Interviewer: The target is a bacterial cytotoxic translational repressor.

Target sequence: MKILIIERTDKFKIEYKKLPENIKKAFKIQFTKFIDHPYAEFHPSLRVKRIQGTTNVFEMTITMGIRMTWQYIEDGILLRNIGKHDKALNNP

Starting binder: GIEEAYEAADEAVDRLVEAVKDAESVDEIIRKGLIAMTFLWLSMEDADLPDRNKLEVAAFLGDRIRDRLGVRLRAEITPDRLIFDYVR

The two are predicted to dock like this:
């Protein structure tokens, strides 16, 4: 699967803007690792998992307390949420 | 402000031009372009630039990519999506 398009939900945009600067820095590091291998053999630090109860929504670790969720779309990915672990999983 | 955004866009193009020289595949170029565009757009949102200004800087980025790397590379940035692709 080739990533050519990155889309973001309105929720992701709002959540990202509210993040502390140190978390935004961590996002940039982790996102780079993700984009380097976006289909399989994900970097171990991302701890990629499919979200239980969904067919196509996945999560990755930004920091111990912060996760990002996404789904695959035809020609890329849709970034859905970024925030506290339990909040991201309850509203993927 | 907007001046910093234009400078960041120029730097992103410079880095992408250098990455193309060392790239082992078109896929690598596309991934590096997507990362650069994502970080540029997020930096403009962090600076609270109005959407109109962000779109102006994005158009500038696209024009510079076409000038430096050729018309077969498509870069499109909107509030909702980022596309970087090689047009056949």

Designer: Every structure and binding outcome discussed here is a computed prediction, not a measurement.

Interviewer: The first step is Phe39→Ala, in the binder's second helix. What happens?

Designer: Predicted affinity is far lower. The phenyl ring lies against target Lys28 and Phe31, whereas alanine finds no lasting partner, and binder Ile30 and Leu34 also lose contacts with the target's strand. A methyl group is probably too small to cover this patch.

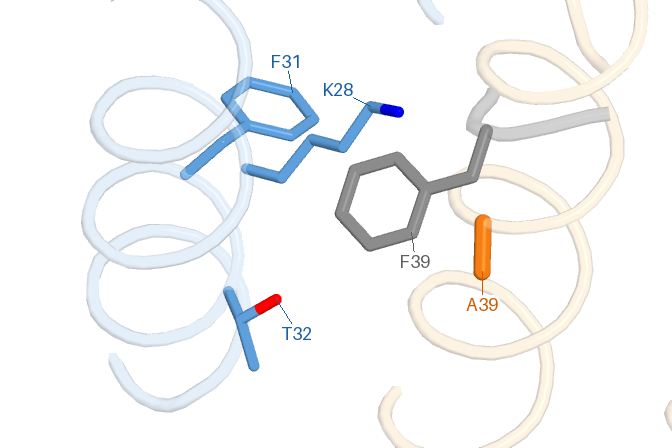
Phe39→Ala near target Lys28, Phe31 and Thr32, with the old side chain gray, the new one orange and target residues blue. These views use one predicted model apiece and draw its polar contacts as dashes; the text goes by what most predictions agree on, which may be fewer bonds.

Interviewer: What about Phe84→Leu, in the binder's second strand?

Designer: The predicted effect is neutral, so the starting design remains the parent. Either residue forms a backbone hydrogen bond with target Leu4, an interaction that needs no aromatic ring.

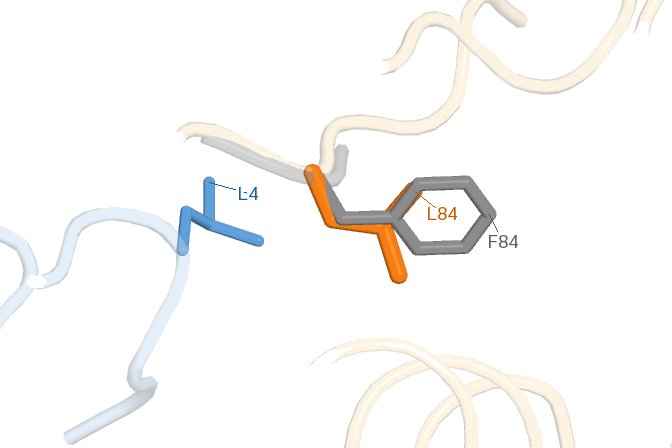
Phe84→Leu beside target Leu4.

Interviewer: And Leu42→Tyr, back in the helix?

Designer: It underperforms in silico. Like leucine, tyrosine meets target Tyr16 and Phe27, but binder Phe39 comes away from target Lys28 and Phe31. The larger side chain may crowd its neighbor one turn away.

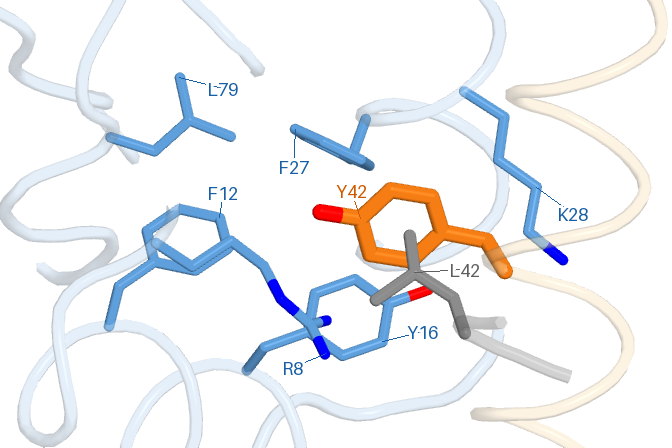
Leu42→Tyr among target Phe12, Tyr16, Phe27 and Lys28.

Interviewer: How does Pro79→Phe fare, in the loop before the strand?

Designer: Predicted affinity is about the same, and the parent stays. Both residues hydrogen-bond to target Arg8 and Lys13 through the backbone, and the ring adds no contact.

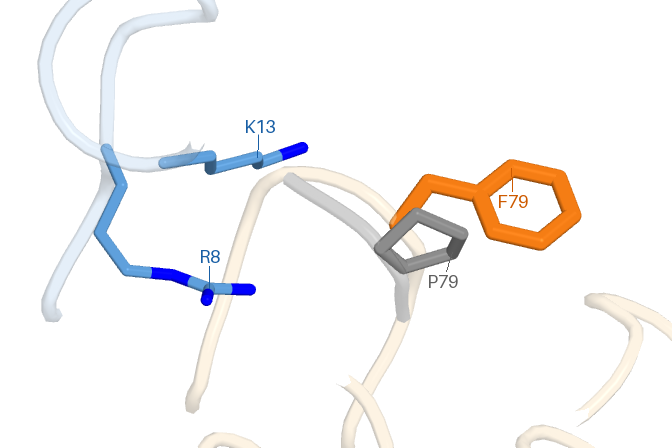
Pro79→Phe with target Arg8 and Lys13.

Interviewer: What does Ile35→Val do in the binder's helix?

Designer: It is predicted to boost binding, and this variant becomes the parent. Valine, one carbon smaller, still rests on target Thr32 and Ile35. Binder Trp41 now reaches target Ile6, and binder Asp46 meets target Tyr16, while some contacts with target Lys2 and Leu4 go. The smaller side chain may let the helix settle differently.

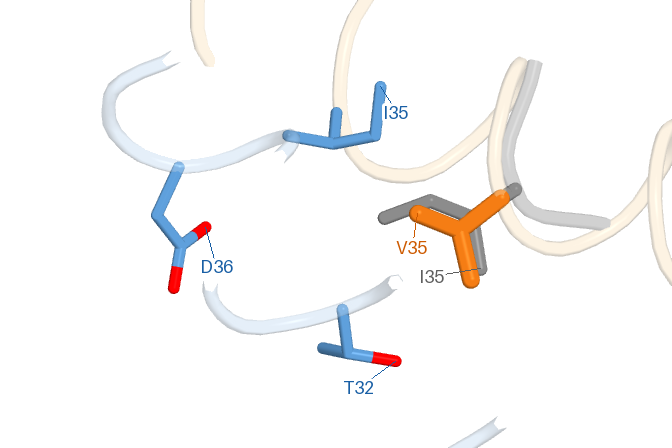
Binder Ile35→Val facing target Thr32, Ile35 and Asp36.

Interviewer: Next is Asp46→Glu + Asp85→Asn, in helix and strand respectively.

Designer: Predicted affinity is higher, so both are carried forward. Glutamate keeps the salt bridge to target Lys24 and the contact with Tyr16, and its longer chain also lies along that lysine, despite nearing the target's negative Glu21. Asn85 gives up aspartate's contact with target Leu4. Extra reach at 46 is a plausible reason, but neither mutation is tested alone.

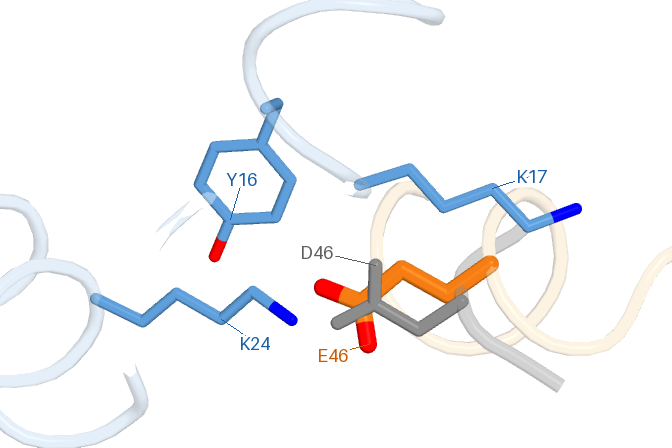
Asp46→Glu near target Tyr16, Lys17 and Lys24.

Interviewer: And Val35→Ala + Glu46→Arg, both in the helix?

Designer: That variant is much less likely to bind, by the model. Alanine still touches target Ile35, with less surface to offer. Arginine pairs with target Glu21 but puts a positive charge beside Lys24, and binder Asp48 loses its salt bridge to target Lys17. Either charge reversal or thinner packing could be responsible.

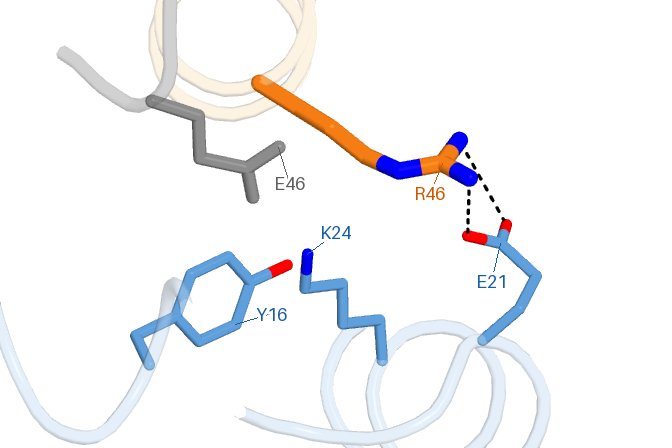
Glu46→Arg with target Tyr16, Glu21 and Lys24.

Interviewer: What comes of Arg31→Pro, earlier in that helix?

Designer: The predicted effect is strongly negative. Arginine leans on target Ile35 and forms a salt bridge with Asp36, while proline only grazes them. Proline also lacks the amide hydrogen that helices rely on, so it may distort this one.

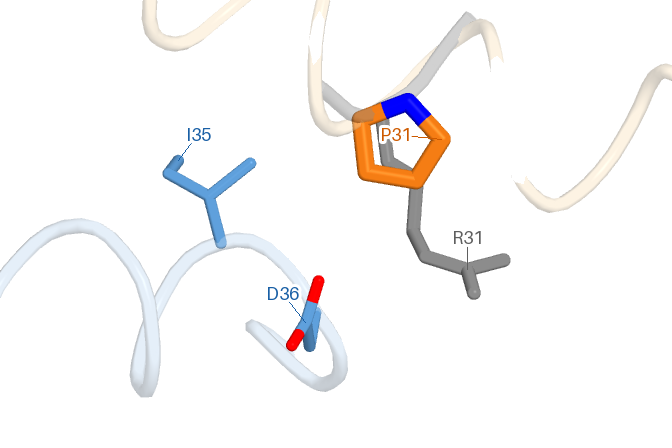
Arg31→Pro opposite target Ile35 and Asp36.

Interviewer: How about Glu45→Gln + Asp80→Tyr, in helix and loop?

Designer: Together they are predicted to diminish binding sharply. The salt bridge from Glu45 to target Arg8 becomes a hydrogen bond, and its contact with target Lys13 disappears. Tyr80 retains the backbone bond to that arginine. Removing two negative charges beside a basic patch is a likely cost, though their shares can't be separated.

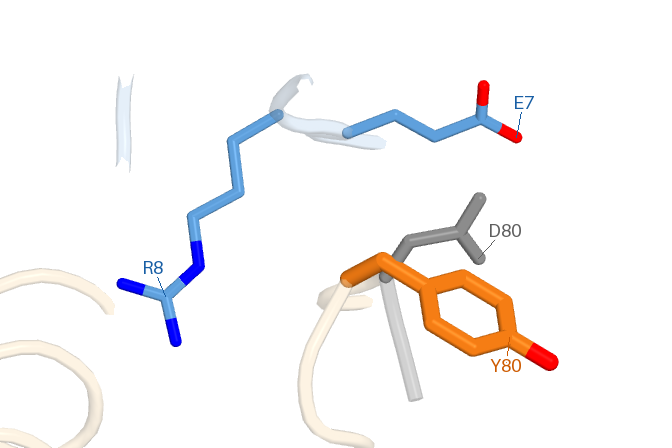
Asp80→Tyr next to target Glu7 and Arg8.

Interviewer: Then Phe39→Gln + Asp48→Glu, the latter in the loop after the helix?

Designer: It underperforms badly in silico, and the binder shifts position. Glutamine hydrogen-bonds to target Thr32 in place of the ring's packing against Phe27, Lys28 and Phe31. Glu48, though still negative, loses the salt bridge to target Lys17. A polar amide seems a poor match for that aromatic surface.

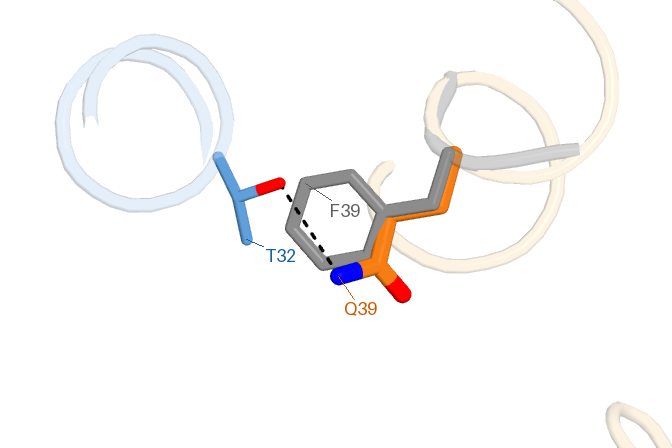
Phe39→Gln near target Thr32, with the old binder overlaid on the new pose.

Interviewer: And Phe39→Gln + Tyr86→Gln, in helix and strand?

Designer: Predicted affinity is again far lower. Gln39 makes the same exchange, and Gln86 loses tyrosine's hydrogen bond to target Lys2 and its packing against Lys2 and Leu4. Neither pair isolates Gln39, but alongside the alanine result they suggest that this position needs a large nonpolar group.

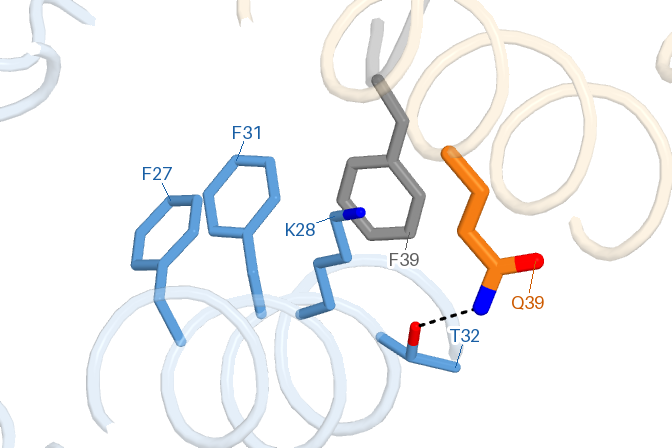
Phe39→Gln among target Phe27, Lys28, Phe31 and Thr32.

Interviewer: What does the helix mutation Trp41→Phe give?

Designer: A negative predicted effect. Tryptophan spans target Ile6 and Arg8, whereas phenylalanine only brushes the arginine. Being aromatic is apparently not enough without the reach of the double ring.

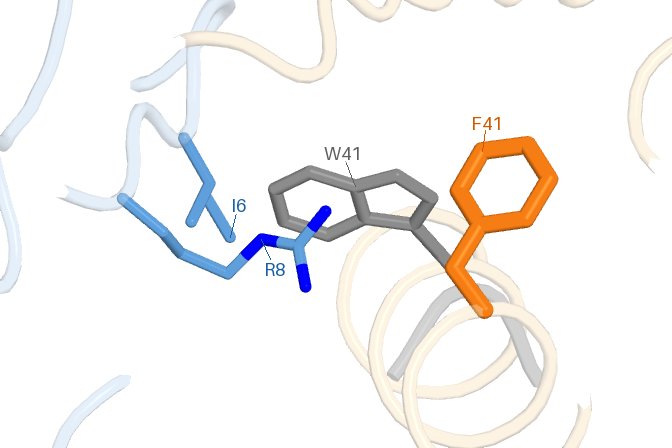
Trp41→Phe beside target Ile6 and Arg8.

Interviewer: What about Glu46→Tyr + Arg81→Tyr, in helix and strand?

Designer: By the model, it is far less likely to bind than the parent. Tyr46 has no stable partner, so the salt bridge to target Lys24 goes. Tyr81 still lies against target Ile5 and Glu7 but cannot pair with the glutamate's charge. New packing by binder Leu34 seems not to offset these losses.

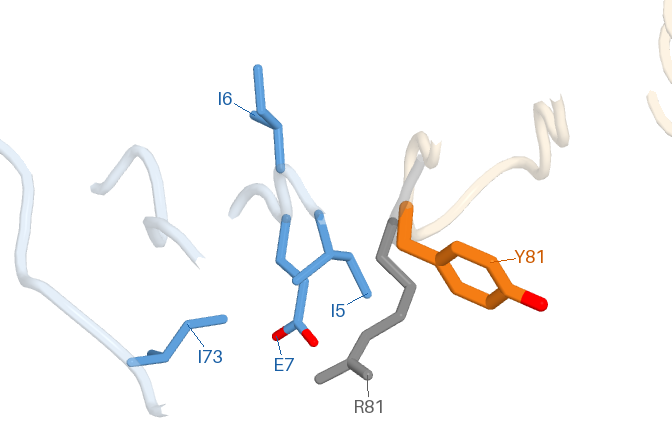
Arg81→Tyr with target Ile5, Ile6 and Glu7.

Interviewer: How does Leu82→Ala fare, in the strand?

Designer: It outperforms the parent in silico and replaces it. The binder shifts, and position 82 now pairs its backbone with target Arg8 instead of Ile6. Binder positions 80, 84 and 86 line up with target Asp10, Ile6 and Leu4, so the strand has slid by two residues. Some contacts go, including binder Trp41 with target Arg8 and binder Arg31 with target Asp36. Removing leucine's bulk may permit a better overall fit.

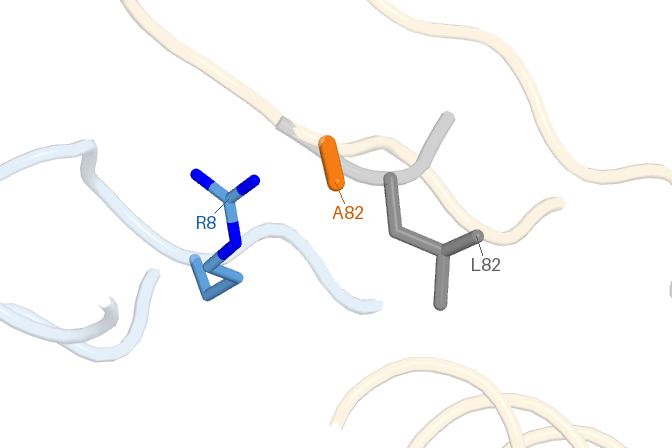
Leu82→Ala near target Arg8, with the old binder overlaid on the new pose.

Interviewer: And Asp80→Tyr + Arg81→Asp, where loop meets strand?

Designer: The pair is predicted to diminish binding greatly, and the pose moves. Asp80's backbone bond to target Asp10 is lost, as are Arg81's salt bridge to target Glu7 and its contacts with Thr9 and Leu78. Neither replacement holds on to the target. Repulsion between the new aspartate and target Glu7 may contribute.

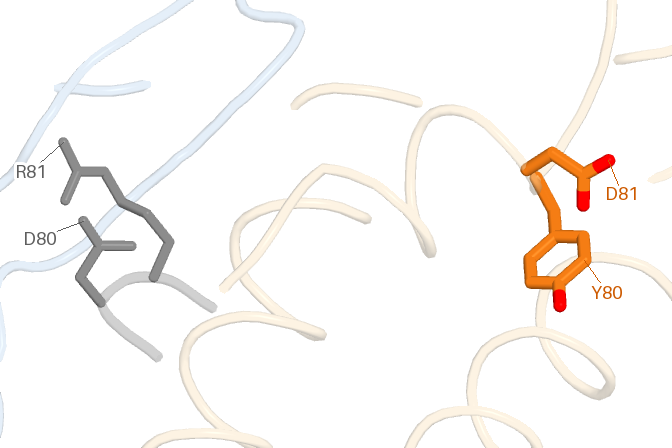
Asp80→Tyr + Arg81→Asp, with the old binder overlaid on the new pose and no target residue near enough to show.

Interviewer: What happens with Arg31→Met + Arg88→Glu, in the helix and at the binder's tail?

Designer: Predicted affinity is essentially unchanged, so the parent stays. Arg31 touches target Ile3, Ile35 and Pro38 and hydrogen-bonds to the Ile35 backbone, while methionine settles against target Lys2 and Ile3. Position 88 hardly engages either way. Unlike proline, a long, helix-friendly side chain seems an adequate substitute at 31.

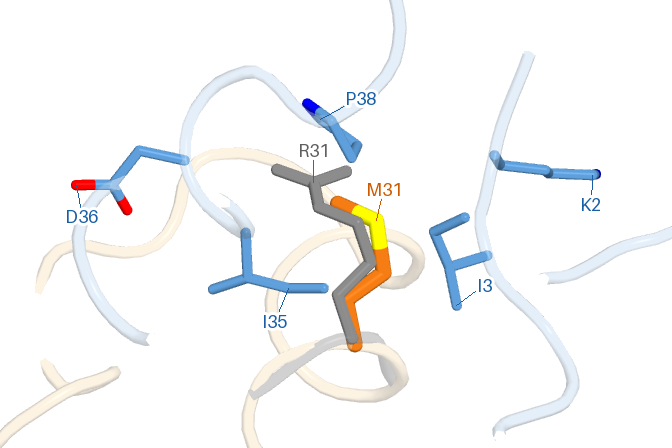
Arg31→Met among target Lys2, Ile3, Ile35, Asp36 and Pro38.

Interviewer: Which design is best overall?

Designer: The one carrying Ile35→Val + Asp46→Glu + Leu82→Ala + Asp85→Asn. Its predicted affinity is far higher than the starting design's, and its interface is modelled with confidence.

Its sequence: GIEEAYEAADEAVDRLVEAVKDAESVDEIIRKGLVAMTFLWLSMEEADLPDRNKLEVAAFLGDRIRDRLGVRLRAEITPDRAIFNYVR

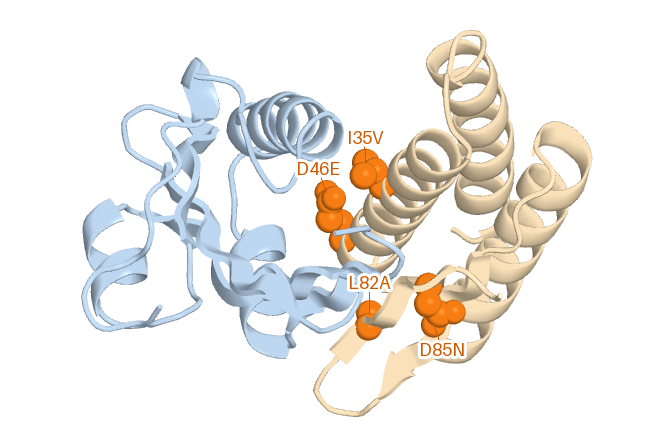
The whole final complex, with the target pale blue, the binder pale orange and side chains that differ from the start as orange spheres.

Interviewer: So what does this target want from a binder?

Designer: The predictions favor a strand that pairs with the target's backbone from Leu4 to Asp10, beside a helix that covers its nonpolar face. On the strand, binder positions 80, 82, 84 and 86 supply the backbone bonds, with small alanine preferred to leucine at 82. On the helix, they favor Phe39 against target Phe27, Lys28 and Phe31, leucine over tyrosine at 42, and valine over isoleucine at 35. Tryptophan beats phenylalanine at 41, at least before the strand slides.

Around that core they favor complementary charges: binder Glu45, Glu46 and Asp48 facing target Arg8, Lys24 and Lys17, and binder Arg81 facing target Glu7. That evidence comes from paired mutations, so each residue's share is uncertain. The model argues against neutralizing or reversing those charges, putting a small or polar residue at 39, and placing proline in the helix at 31.